User: A lone tyrosine sits in a loop beside a strand surface on a WYL domain-containing protein from Geomicrobium. How does this nanobody meet that site?

Target: MIGYVLQHSLSSGKPVSIIYEAKDGILSQRRVTVRRMDENTALVWCHYKRAVRTLKIANILSAEKQKEYA

Starting nanobody: DVQLVESGGGLVQPGGSLRLSCAASGRTISTDTMGWFRQAPGKEREFVVAINWDGTTFDAVSLEGRFTISRDNAKNTVYLQINSLRPEDTAVYYCASMRNLDYGDDDEDGFMSYWGQGTLVTVSS

Folding the sequences together gives this model.
């Protein structure tokens, strides 16, 4: 479940990758670290933009732990 | 003009397998995150799988790993392998291109997504 991956990021401080659907179906893949979350939203550090964003959890289509280098 | 063209849809038996293709033109997709979505009759469009440029895959947990995405950058094409087909998998399947925001410094306001026209998969009863 996506919530488990987000909670792992919150507790561990490690980044995760998400697929996010914004208004009008605009899609993005983002690397984020979760700073805070509740039932409906996640406050995340967006690593690419080097900025804090509030994301709707319902709009997160998938989340995966970041791959480690081989 | 960016164009994504899906192919490979058709009528299949339950338990069967099918491989869909999405050929891109007008843009090299090697640095994109590519994905597949589907829309069953009377339902909202649903995320299926995606693949990042580095090979990281993103799955919808409800699909139990029956859907595998892959890409061939030399052919500018992504594929969807669908296994163990069920009648519930009947839908129009759409290919989508999404910008990977981990790549480059582009502003979110300049972000663009592209969609194909879809290919119909029908799983017989």
């Amino acid at each position: 479940m996506i919530g488990y991956v987000l909670q792992h990021s919150l507790s561990s401080g490690k980044p995760v990758s998400i697929i996010y659907e914004a208004k009008d179906g605009i899609l993005s893949q983002r690397r984020v670290t979760v700073r805070r979350m509740d039932e409906n939203t996640a406050l995340v550090w967006c690593h690419y933009k080097r900025a804090v964003r509030t994301l709707k959890i319902a709009n997160i289509l998938s989340a995966e732990k970041q791959k480690e280098y081989a | 003009d960016v164009q994504l063209v899906e192919s490979g849809g058709g009528l299949v038996q339950p338990g069967g397998s099918l491989r869909l293709s999405c050929a891109a033109s007008g843009r090299t997709i090697s640095t994109d995150t590519m994905g597949w979505f589907r829309q069953a009759p009377g339902k909202e469009r649903e995320f299926v799988v995606a693949i990042n440029w580095d090979g990281t895959t993103f799955d919808a947990v409800s699909l139990e790993g029956r859907f595998t995405i892959s890409r061939d950058n030399a052919k500018n094409t992504v594929y969807l392998q669908i296994n163990s087909l069920r009648p519930e998998d009947t839908a129009v399947y759409y290919c989508a291109s999404m910008r990977n925001l981990d790549y480059g410094d582009d502003d979110e306001d300049g972000f663009m997504s592209y969609w194909g026209q879809g290919t119909l998969v029908t799983v017989s009863s």

Expert: Its CDR3 reaches that tyrosine, the target's Tyr48, and runs along the strand from Ile26 to Arg31, while binder Phe37, Phe47 and Phe58 cover the nonpolar Ile19, Leu27 and Leu61. Numbering is sequential along each chain, not an antibody scheme. All structures and binding effects here are a model's predictions, presumably reasonable guesses but never measurements.

User: How does the nanobody mutant N52T with E108V change affinity?

Expert: It probably leaves it unchanged. In CDR2, Thr52 rests against target Gln29, which Asn52 only grazes. In CDR3, Val108 gives up salt bridges to target Arg30 and Arg53, so either these matter little or the threonine compensates. The starting design remains the running best.

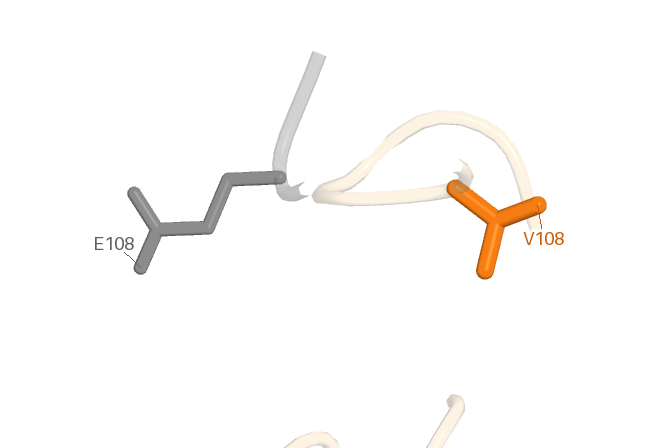
The E108V change, old side chain gray and new orange, with no target residue (otherwise blue) close enough to draw. Each close-up shows one of several predicted models, with close polar atoms joined by dashes; the text follows the consensus of the predictions, so the two can differ.

User: Say what N100L with S113A does to the interaction.

Expert: It is predicted to loosen it, leaving no reliable pose. In CDR3, Asn100 hydrogen-bonds to target Gln29, and Ser113 to the backbone of target Leu27. Neither nonpolar replacement can do that, and either could be responsible.

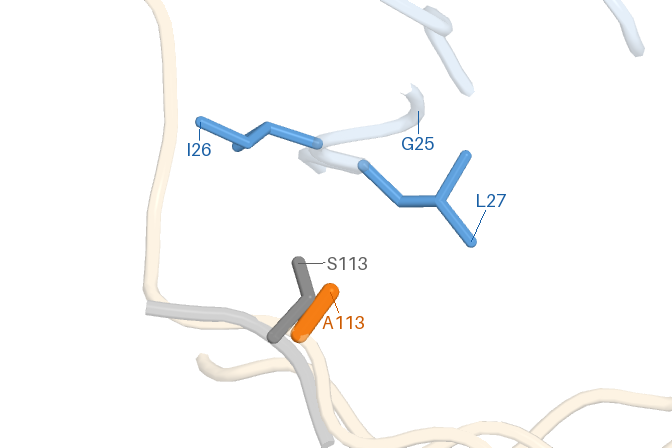
S113A beside target Gly25, Ile26 and Leu27.

User: Should F58Y with L101P be considered a gain-of-binding mutant?

Expert: No, it is expected to lose binding, and its placement is uncertain. Binder Phe58 in CDR2 lies against target Ser17, Ile18, Ile19, Gln29, Ser62 and Glu64, where an added hydroxyl may fit poorly. Binder Leu101 pairs its backbone with Gln29, which proline could disturb.

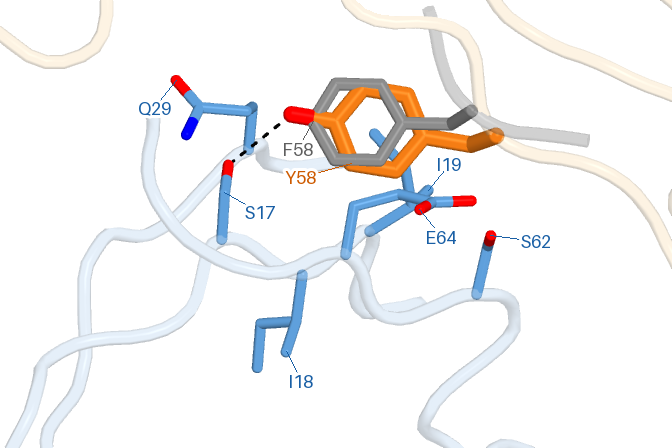
F58Y among target Ser17, Ile19, Gln29 and Glu64.

User: Does F58Q with S113Y improve affinity?

Expert: No, predicted affinity falls, with no dependable pose. Glutamine removes the broad ring over target Ile19, while tyrosine puts a bulky group where a small serine bonds to target Leu27. Their effects can't be separated.

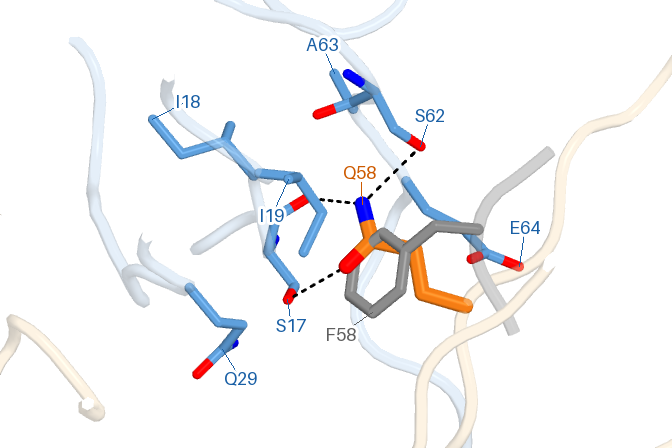
F58Q near target Ile19, Gln29 and Ser62.

User: What happens to affinity with E108R and S113N?

Expert: It probably rises. Binder Asn113 keeps the hydrogen bond to target Leu27's backbone and also nestles against that residue. Arg108 loses the glutamate's salt bridges and finds no lasting partner. The extra packing may explain the gain, though neither change is tested alone. This becomes the running best.

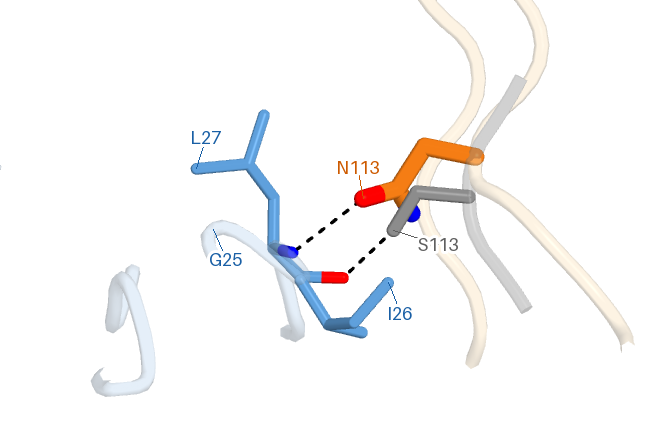
S113N beside target Gly25, Ile26 and Leu27.

User: What do N52S and T57Y do to the interaction?

Expert: Nothing notable; it is predicted to hold. Binder Ser52 draws back from target Gln29, while binder Thr33 gains a hydrogen bond there, perhaps compensating. Tyr57 only skims target Glu64, as threonine does, and binder Asp59 comes near that like charge. Neither change is kept.

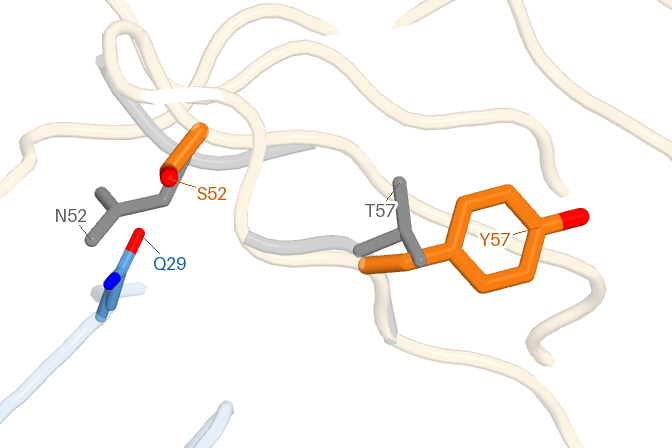
N52S and T57Y with target Gln29.

User: Would L101F with N113S count as gaining binding?

Expert: No, it loses binding in the model, and no convincing pose emerges. Returning to Ser113 presumably forfeits the added contact with target Leu27. Phe101 replaces a leucine lying against target Ser28 and Arg30, but its share of the loss is unknown.

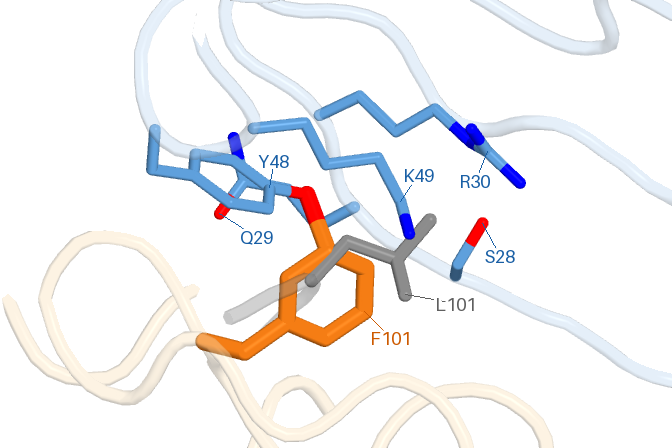
L101F near target Ser28, Arg30, Tyr48 and Lys49.

User: Is T33Q, F58K and F111W a gain-of-affinity combination?

Expert: No, computed affinity drops sharply, and the pose is unreliable. Binder Thr33 in CDR1 touches target Gln29, and Phe111 in CDR3 touches target Ile26; both become larger. Lys58 brings a charge to the partly nonpolar patch around target Ile19, a plausible but unproven culprit.

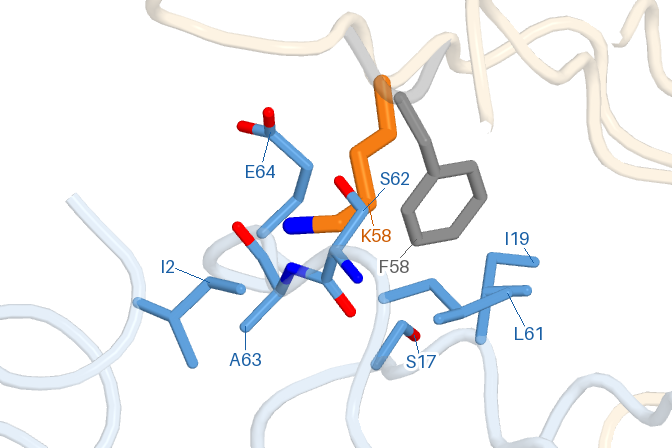
F58K near target Ile19, Leu61, Ser62 and Glu64.

User: How do L101Y and D102Y affect affinity?

Expert: They probably leave it about the same. Binder Tyr101 keeps contact with target Ser28 and Arg30 and reaches Tyr48 and Lys49, so a ring can fit here. Tyr102 also leans on Tyr48. Losing the backbone bond to Gln29 and binder Phe111's contact with Ile26 may offset this. The running best stands.

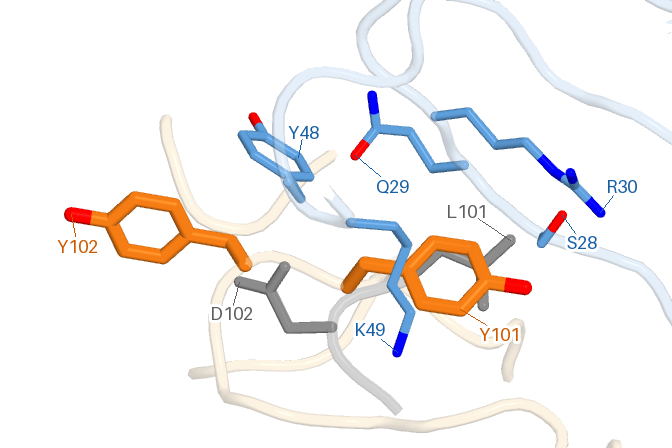
L101Y and D102Y with target Ser28, Arg30, Tyr48 and Lys49.

User: Say what D54G with F58Y does.

Expert: It is predicted to loosen the interaction greatly, with no trustworthy pose. Binder Asp54 has no stable target contact, though glycine could make CDR2 floppier. Tyr58 now appears in two weakened mutants, suggesting that the surface around target Ile19 prefers an unadorned ring.

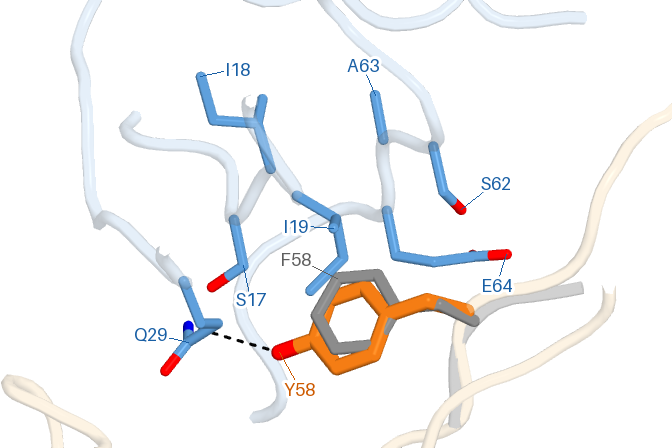
F58Y against target Ser17, Ile19, Ser62 and Glu64.

User: Should D54E with L101I be considered a gain in binding?

Expert: Yes, a predicted gain. Binder Ile101 trades leucine's contacts along target Ser28 to Arg30 for one with Lys49, while Glu54 still has no regular partner. Binder Asn52 now hydrogen-bonds to target Gln29, and Asp102 meets Arg30, so the benefit may be indirect. Both changes join the running best.

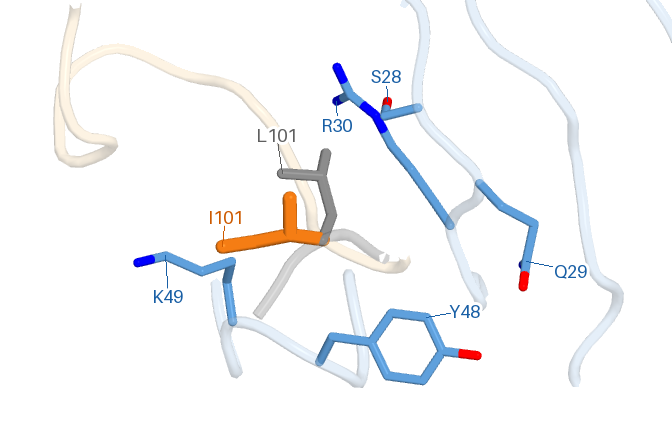
L101I near target Ser28, Gln29, Arg30 and Lys49.

User: Does N100D with D106P raise affinity?

Expert: Yes, modelled affinity improves, and the pose shifts. Both positions previously only brush the target. Now binder Asp100 forms a salt bridge with target Lys49, and Pro106's backbone hydrogen-bonds to Arg53. Binder Asp109 also pairs with Arg53 and Phe111 settles on Ser28 and Lys49, while Arg99 loses its backbone bond to Gln29. Proline may stiffen CDR3 so that its acids face these basic residues. This is the new running best.

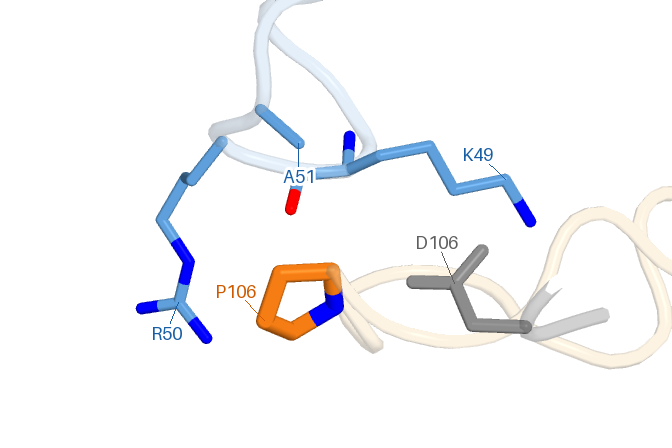
D106P near target Lys49, Arg50 and Ala51.

User: How does I101L with P106E alter affinity?

Expert: It probably lowers it a great deal. The pose moves, and binder Leu101 regains its contacts with target Gln29 and Arg30. But Glu106 loses proline's backbone bond to Arg53, and the Asp100–Lys49 and Asp109–Arg53 bridges break. The loop's overall shape seems to matter more than the recovered contacts.

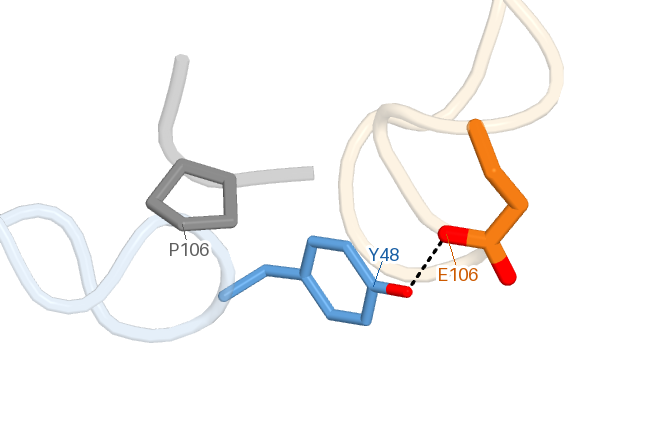
P106E with target Tyr48.

User: What do G104E and R108E do to the interaction?

Expert: They loosen it markedly in the prediction. In the running best, binder Gly104 and Arg108 bond through their backbones to target Tyr48 and Lys49. Both bonds vanish as the pose shifts, along with Asp100's salt bridge. Glycine may permit a turn that glutamate resists, and more acids may repel those already in CDR3.

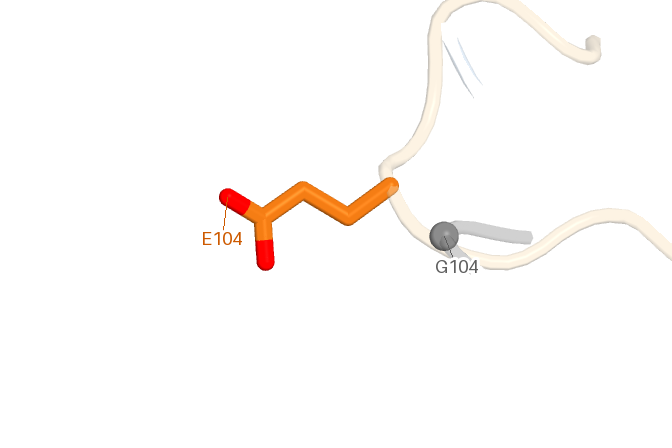
G104E, with no target residue close enough to draw.

User: Does the mutant D105I with F111T gain binding?

Expert: No, it is expected to lose a great deal. Binder Asp105 is only marginally in contact, but Phe111 covers target Ser28, Arg30 and Lys49. Neither replacement holds on to the target, and the bonds from Asp100 and Pro106 go too. The ring may brace the loop against those long basic side chains.

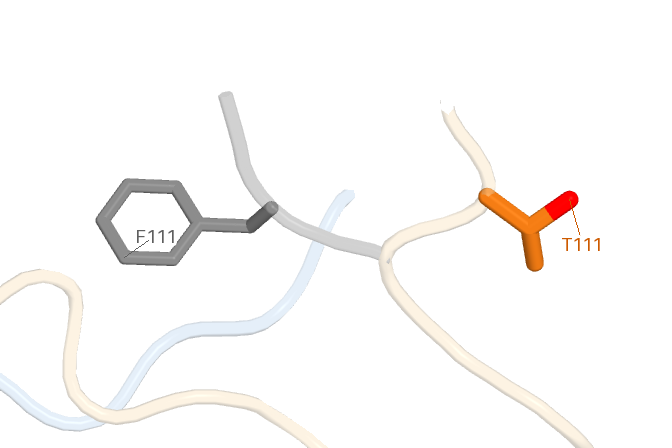
F111T, with no target residue within drawing range.

User: Is affinity higher with D109P and N113A?

Expert: No, it is predicted to be far lower, with no credible pose. Proline removes binder Asp109's salt bridges to target Arg30 and Arg53, and alanine removes Asn113's hydrogen bond to Leu27. Either loss could account for it.

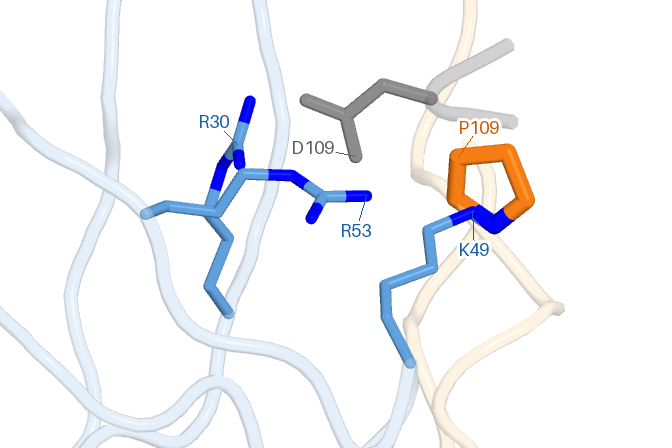
D109P near target Arg30, Lys49 and Arg53.

User: How do T28S, T56E and G110N change affinity?

Expert: They probably raise it. Binder Thr56 hardly reaches target Glu64, whereas Glu56 hydrogen-bonds to target Ser17 and forms a salt bridge with Arg31. Binder Ser28 and Asn110 make no consistent contact, so Glu56 is the likeliest contributor, though it isn't isolated. All three are kept.

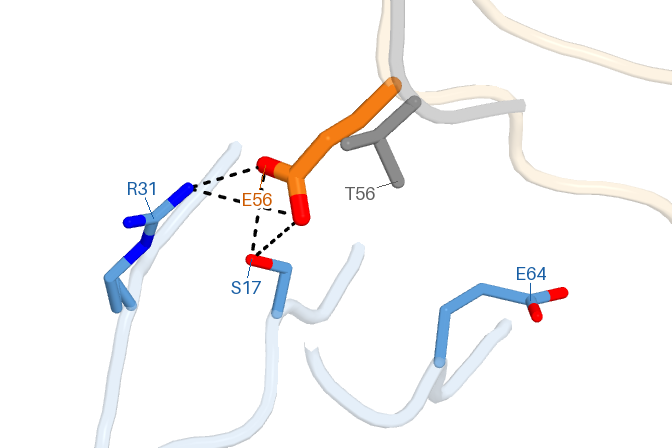
T56E with target Ser17, Arg31 and Glu64.

User: Which design is best overall?

Expert: That last mutant, which carries T28S, D54E, T56E, N100D, L101I, D106P, E108R, G110N and S113N. It is predicted to bind far better than the start, with a confidently modelled interface.

Final nanobody: DVQLVESGGGLVQPGGSLRLSCAASGRSISTDTMGWFRQAPGKEREFVVAINWEGETFDAVSLEGRFTISRDNAKNTVYLQINSLRPEDTAVYYCASMRDIDYGDPDRDNFMNYWGQGTLVTVSS

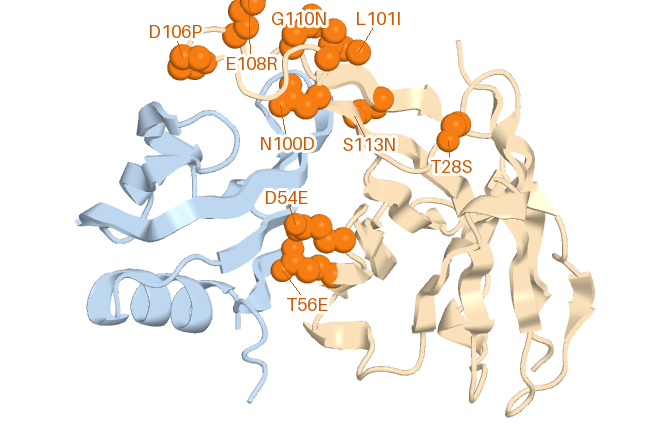
The final complex, target pale blue and binder pale orange, with side chains that differ from the start as orange spheres.

User: What does this target want from a binder?

Expert: The predictions favor nonpolar cover for target Ile19, Leu27 and Leu61, supplied by binder Phe37, Phe47, Phe58, Met98 and Trp115. They favor hydrogen-bonding side chains at binder 33 and 52 for target Gln29, and asparagine at 113 for Leu27's backbone.

They also favor well-placed acids: binder Glu54 and Glu56 for target Arg31, Asp100 for Lys49, and Asp109 for Arg30 and Arg53. Binder Gly104, Pro106 and Phe111 appear to hold CDR3 against the stretch from target Tyr48 to Arg53.

Although the evidence comes from combined changes, the predictions argue against replacing Phe58, shrinking Phe111, or putting alanine or a bulky ring at 113. They also discourage adding acids indiscriminately, since mutants with glutamate at 104 or 106 lose the loop's modelled grip despite the basic surface.